# Reviewing a minibinder for diadenosine tetraphosphate hydrolase

Target, diadenosine tetraphosphate hydrolase from Actinomycetes: MCQLEEVDDEATVFRDDLWSCELPTGYEVPGWFFLRARRHALGWQELSQGELDSLGQHLKDLTGAVAEATGALAIYSMNFGESYAHFHVLVAARGADVPADRRGGNIVNLRGERLDRAEALKLVPQVRSAYRRALEGR

Starting binder, 67 residues: LSEEERQFRASYRAFASAFGERAAARFASAIRGSEDGEFYFYFFFKNLKKKKGNKYYYFFMFYYRPR

In silico complex, binder last:
Amino acid sequence: MCQLEEVDDEATVFRDDLWSCELPTGYEVPGWFFLRARRHALGWQELSQGELDSLGQHLKDLTGAVAEATGALAIYSMNFGESYAHFHVLVAARGADVPADRRGGNIVNLRGERLDRAEALKLVPQVRSAYRRALEGR
Amino acid sequence: LSEEERQFRASYRAFASAFGERAAARFASAIRGSEDGEFYFYFFFKNLKKKKGNKYYYFFMFYYRPR
Repeated sequence: MCQLEEVDDEATVFRDDLWSCELPTGYEVPGWFFLRARRHALGWQELSQGELDSLGQHLKDLTGAVAEATGALAIYSMNFGESYAHFHVLVAARGADVPADRRGGNIVNLRGERLDRAEALKLVPQVRSAYRRALEGR
Repeated sequence: LSEEERQFRASYRAFASAFGERAAARFASAIRGSEDGEFYFYFFFKNLKKKKGNKYYYFFMFYYRPR
């Protein structure tokens, strides 16, 4: 049984048959989300055709929802091939307060400096609402 | 071709080589043509060199700038 299926409903943006989007328990930075395969896939080469066929649309819709909810200047979606529990993509809002040397892939180095579950949770309803609208417009 | 377009095409080819043309086309179709901002797509093999061997990872970064 995977621990990720026990993420609180308040920390979950959406869940369908193939994908879940949620805050990472214990490491919640405001504006960061995981888009996670629900099936136990360890990396890109284990994704099913259904997962591969739907990943891009989920990333587009989630990116738009996070941008709307946060007003960020950029949204990064990242997977560098070192996830070993479940395949996931980190989706991270980048505001103006992120120093130049912490942008792009380096943004992950801010994890320990910017944990704030209360502020991260405040964004979930807004992202959920924006994402639901994107889904309804498909 | 712009640098962004060259990078997109290289990423598309790498994705298609790894997962097939259908998956690549569906991914590209989902993220291209946004009127709300610009998408940048980076997908390629990354060779992580170590003294004891090479490992290959897919490098994926998807970057969106709202207008």

The site combined a helical face of the target, including Trp44 and the stretch from Leu52 to Ala67, with a strand running from Leu73 to Asn79 and the loop after it. The binder's second strand paired with that target strand, with binder Phe60, Phe62 and Tyr64 making backbone hydrogen bonds to target Asn79, Ser77 and Ile75. The binder's helices and first strand met the helical face.

All structures and outcomes here were computed, and none was checked by experiment. Each variant was built on, and compared with, the best design so far, called the incumbent.

## Phe27→Tyr

Phe27, in the binder's second helix, rested against target Leu55, Gly56 and Leu59. Its mutation to tyrosine was evaluated for predicted binding, and the call was strongly unfavorable. The variant had no reliable docked position. The added hydroxyl may have been crowded, or left without a polar partner, on this nonpolar patch.

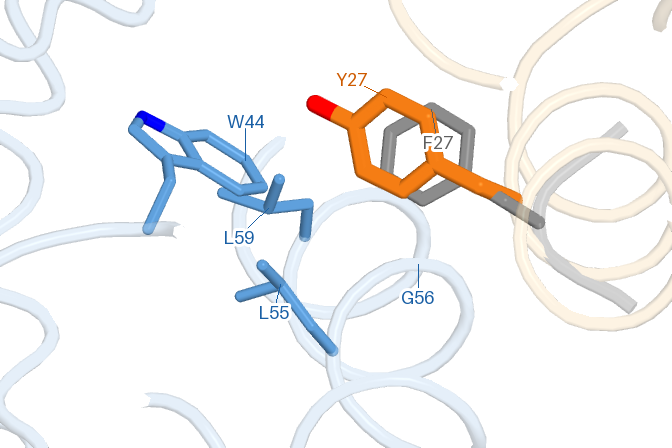
Phe27→Tyr near target Trp44, Leu55, Gly56 and Leu59, with the old side chain gray, the new one orange and target residues blue. Here and below, any dashes link polar atoms that lie close in one sampled model; the text follows the consensus of the predictions, so the two can differ.

## Phe15→Trp and Phe60→Val

Binder Phe15, in the first helix, touched target Trp44, while binder Phe60 lay among target Trp44, Leu59, Ser77, Met78, Asn79 and Val89. With both mutations, the target was expected to be held far more weakly. No dependable complex emerged. Valine could have left the pocket underfilled, or tryptophan could have crowded its neighbors.

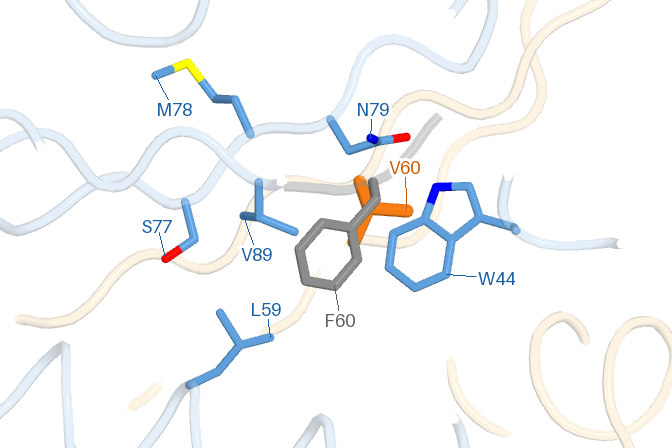
Phe60→Val with target Trp44, Leu59, Ser77, Met78, Asn79 and Val89.

## Ile31→Arg

Ile31, in the binder's second helix, had no consistent contact with the target. With arginine in its place, the binder appeared in the model to underperform the incumbent badly. Its placement became uncertain, which the contacts did not explain. Perhaps isoleucine supported the binder's own core, where a charge would be costly.

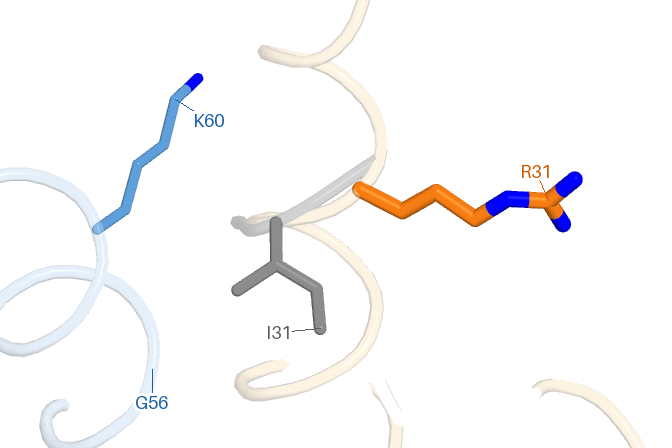
Ile31→Arg, overlaid on the earlier design's pose, near target Gly56 and Lys60.

## Phe27→Met and Phe60→Leu

These mutations replaced the binder rings facing target Leu55, Gly56 and Leu59 (Phe27) and the pocket beside target Trp44 (Phe60). When they were introduced, predicted binding was weakened. The complex could not be modelled with confidence. Both replacements were hydrophobic, suggesting that shape also mattered at one or both positions.

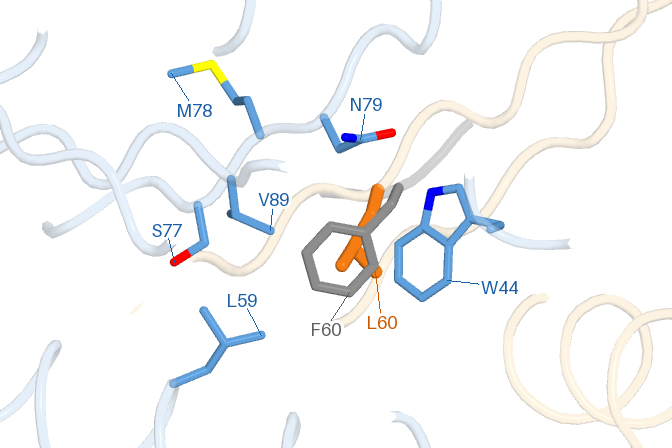
Phe60→Leu among target Trp44, Leu59, Ser77, Met78, Asn79 and Val89.

## Tyr57→Leu and Met61→Phe

On the binder's second strand, Tyr57 touched target Gly81, and Met61 lay against target Tyr76, Met78 and Gly104. The two mutations rendered the binder far more potent in predicted binding, and this variant became the incumbent. Leu57 reached target Glu82 as well as Gly81. Phe61 kept methionine's partners and added target Phe80, plausibly because a broad ring covered this aromatic-lined surface more fully.

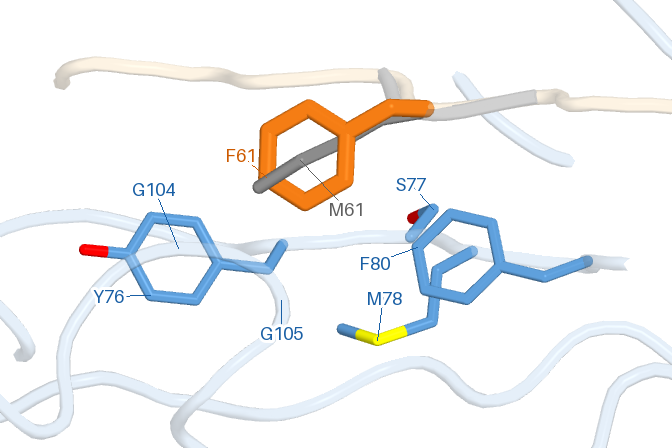
Met61→Phe with target Tyr76, Ser77, Met78, Phe80, Gly104 and Gly105.

## Leu57→Tyr

Binder Leu57, beside target Gly81 and Glu82, was returned to tyrosine. The computed call was no appreciable difference, so Leu57 stayed. Tyrosine touched only Gly81. Because this variant differed from the start only by Phe61, it pointed to that residue as the source of the preceding gain.

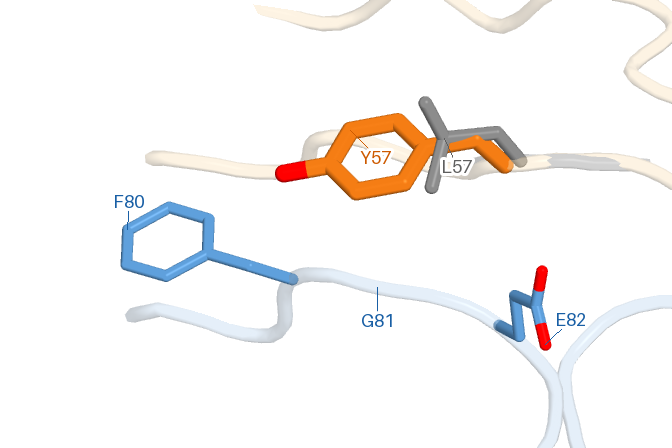
Leu57→Tyr beside target Phe80, Gly81 and Glu82.

## Phe43→Leu

Phe43, in the binder's first strand, met target Trp44. Leucine was assessed here, and the predicted effect on binding was strongly unfavorable. No trustworthy binding arrangement remained. The ring may have been needed against Trp44, or to brace the binder's own aromatic cluster.

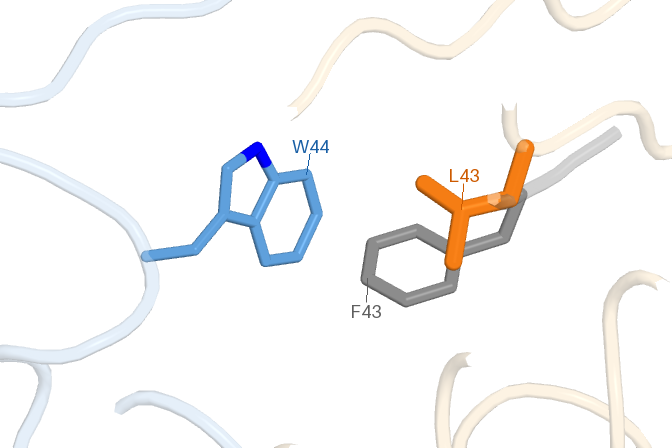
Phe43→Leu next to target Trp44.

## Arg26→Lys

Arg26, in the binder's second helix, lay against target Asp53. With lysine there, the target was expected to be held about equally tightly, and the incumbent stood. Lys26 still met Asp53, and binder Ala23 gained contact with target Leu52. Either long, positive side chain seemed to suit this acidic spot.

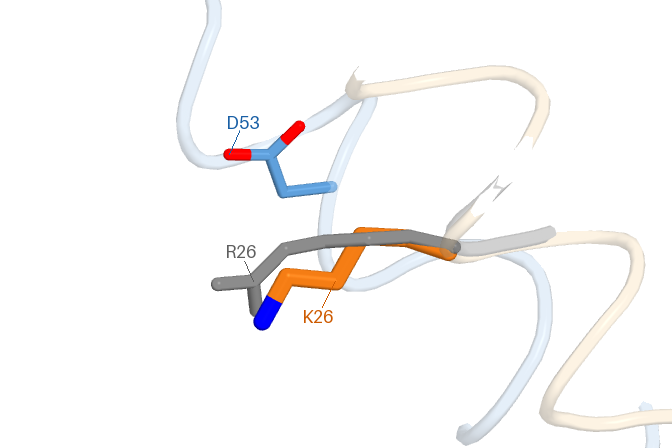
Arg26→Lys beside target Asp53.

## Ala30→Ser and Phe60→Trp

Binder Ala30 sat against target Gly56 and Gln57, and binder Phe60 against target Trp44, Leu59, Met78 and Asn79. With serine and tryptophan in place, the modelled binder fell far short of the incumbent. Its position on the target was unresolved. Tryptophan may have overfilled the pocket, though serine could also have destabilized the helix.

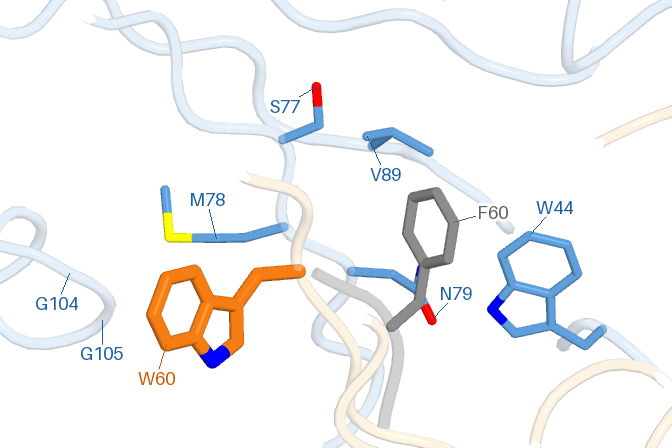
Phe60→Trp with target Trp44, Ser77, Met78, Asn79, Val89, Gly104 and Gly105.

## Phe27→Tyr alongside Leu57 and Phe61

Binder Phe27 still faced target Leu55, Gly56 and Leu59. When tyrosine was introduced into this newer incumbent, predicted binding was greatly weakened. Docking was again unreliable. The same result in both backgrounds strengthened the inference that this patch had no place for a hydroxyl.

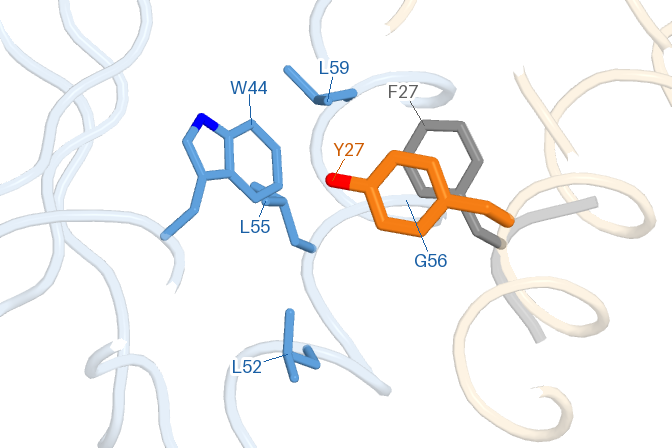
Phe27→Tyr near target Trp44, Leu52, Leu55, Gly56 and Leu59.

## Ala30→Tyr and Tyr58→Gln

Binder Ala30 adjoined target Gly56 and Gln57, while binder Tyr58 touched target Trp44 and Gln45 and made a backbone hydrogen bond to target Gly81. Together the mutations made the binder a much less potent partner in the prediction.

Tyr30 additionally reached target Lys60. Gln58 kept the Gly81 bond and hydrogen-bonded to the backbone of Trp44, but lost Gln45. Binder Lys55 gained a salt bridge to target Glu82, while binder Leu48, Leu57 and Phe62 parted from target Glu82, Gly81 and Thr63, respectively. The new polar bonds apparently did not offset extra bulk at 30, the missing ring at 58, or both.

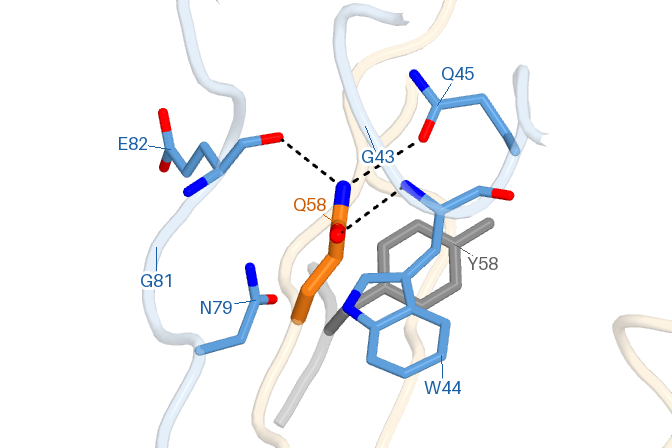
Tyr58→Gln with target Gly43, Trp44, Gln45, Asn79, Gly81 and Glu82.

## Phe19→Tyr and Phe60→Leu

Phe19, in the binder's first helix, touched target Trp44 and Leu52, and binder Phe60 occupied its pocket beside Trp44. The computed call for this pair was much worse. No credible complex was obtained. Leu60 had now appeared in two losing variants, but a hydroxyl on the nonpolar patch at position 19 could also have been responsible.

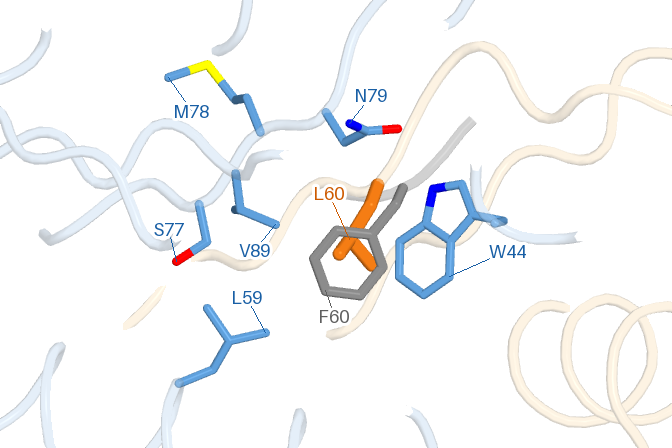
Phe60→Leu against target Trp44, Leu59, Ser77, Met78, Asn79 and Val89.

## Phe61→Ile and Pro66→Arg

Binder Phe61 covered target Tyr76, Met78, Phe80 and Gly104, while binder Pro66 only grazed target Ala67, Ala72, Leu73 and Ala74. The pair was evaluated, and the prediction was strongly unfavorable. Ile61 merely brushed target Ser77 and Phe80, and binder Leu48 and Phe62 lost target Glu82 and Thr63, respectively. Arg66 made a backbone hydrogen bond to target Leu73, which proline cannot donate. Losing the ring at 61 was the likelier cause, although the mutations were not separated.

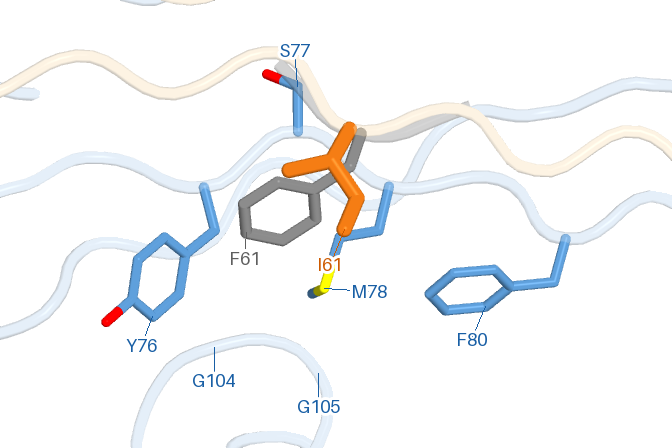
Phe61→Ile with target Tyr76, Ser77, Met78, Phe80, Gly104 and Gly105.

## Arg22→His

Arg22, in the binder's second helix, formed a salt bridge with target Asp53. Histidine was predicted to hold the target about as tightly, and arginine was retained. His22 hydrogen-bonded to Asp53, suggesting that a polar partner sufficed without a full charge.

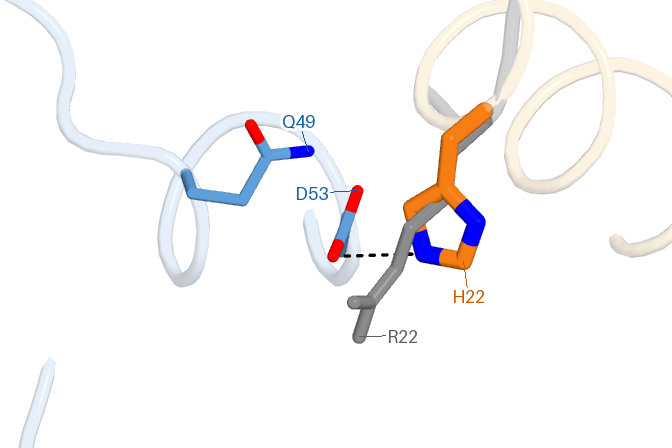
Arg22→His near target Gln49 and Asp53.

## Tyr63→Glu

Tyr63, on the binder's second strand, lay over target Ala74 and Tyr76. With glutamate in place, the binder appeared in the model to outbind the incumbent, and the mutation was carried forward. Glu63 touched the same residues, so the contacts did not explain the gain. The position may have been exposed enough to favor a charged side chain.

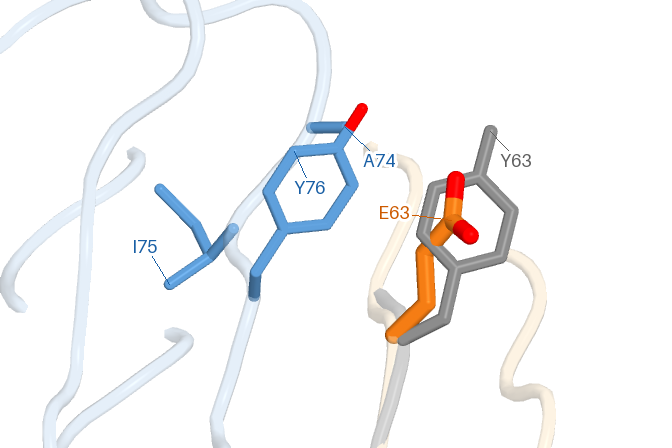
Tyr63→Glu beside target Ala74, Ile75 and Tyr76.

## Phe62→Leu

Binder Phe62 contacted target Leu59, Thr63 and Ser77. When leucine was introduced, predicted binding improved, giving a new incumbent. Leu62 kept Leu59, Ser77 and the backbone bond to Ser77, while binder Phe39 took over contact with Thr63. The smaller side chain may have let its neighbors settle more comfortably. Binder Phe43 lost contact with target Trp44, hinting that its earlier sensitivity partly reflected a role in the fold.

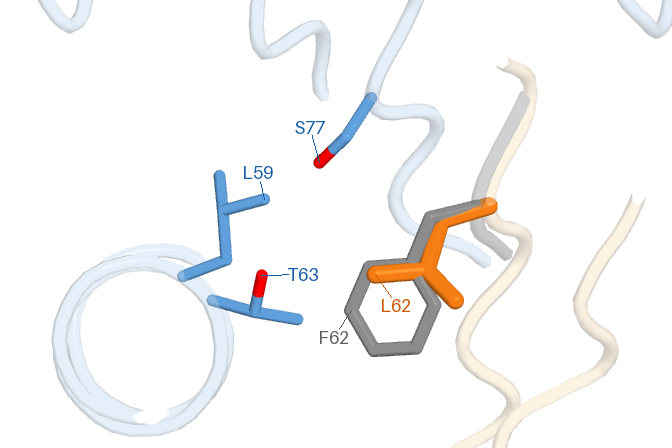
Phe62→Leu with target Leu59, Thr63 and Ser77.

## Tyr58→Phe

Binder Tyr58 lay against target Trp44 and Gln45. Removing its hydroxyl rendered the binder neither more nor less potent in predicted binding, so tyrosine stayed. Phe58 kept both partners and showed a backbone hydrogen bond to target Gly81, and binder Phe43 regained target Trp44. The hydroxyl therefore seemed dispensable.

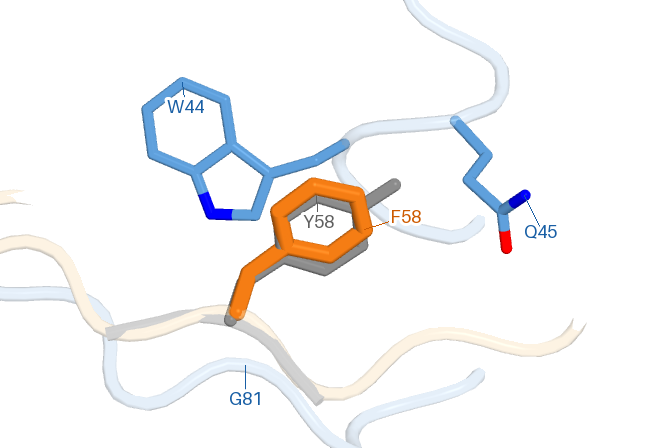
Tyr58→Phe with target Trp44, Gln45 and Gly81.

## The final design and the target's preferences

The best design carried Tyr57→Leu, Met61→Phe, Phe62→Leu and Tyr63→Glu. It was predicted to bind far better than the start, with a confidently modelled interface.

Final sequence: LSEEERQFRASYRAFASAFGERAAARFASAIRGSEDGEFYFYFFFKNLKKKKGNKYLYFFFLEYRPR

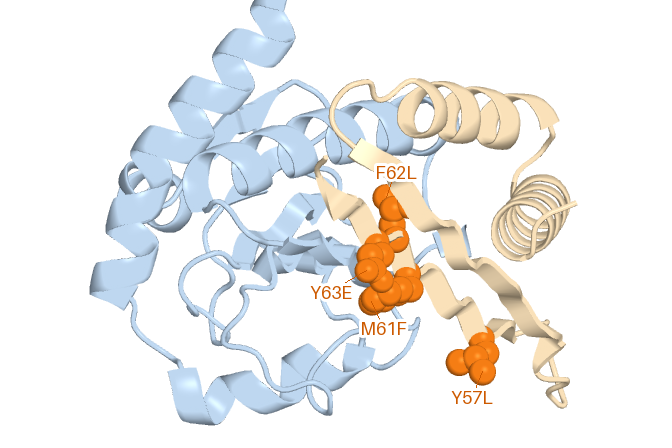
The whole final complex, with the target pale blue, the binder pale orange and side chains that differ from the start as orange spheres.

The predictions favored a binder strand paired with the target's Ile75 to Asn79 through positions 60, 62 and 64. Along it, they preferred phenylalanine at 61 over target Tyr76, Met78 and Phe80, leucine at 62 against target Leu59, and glutamate at 63. Every variant that replaced Phe60 fared worse, although each carried a second mutation. Tyr64, against target Thr63, Ala67 and Ile75, was never varied.

Around the target's helical face, the predictions favored keeping binder Phe27 and Phe43 and, less certainly, Phe19, a small residue at 30 and a ring at 58. Position 57 accepted leucine or tyrosine, and target Asp53 accepted arginine or histidine at 22 and arginine or lysine at 26. The changes most clearly disfavored were a hydroxyl at 27, arginine at 31 and leucine at 43. New polar bonds did not rescue variants that also gave up a well-placed aromatic ring.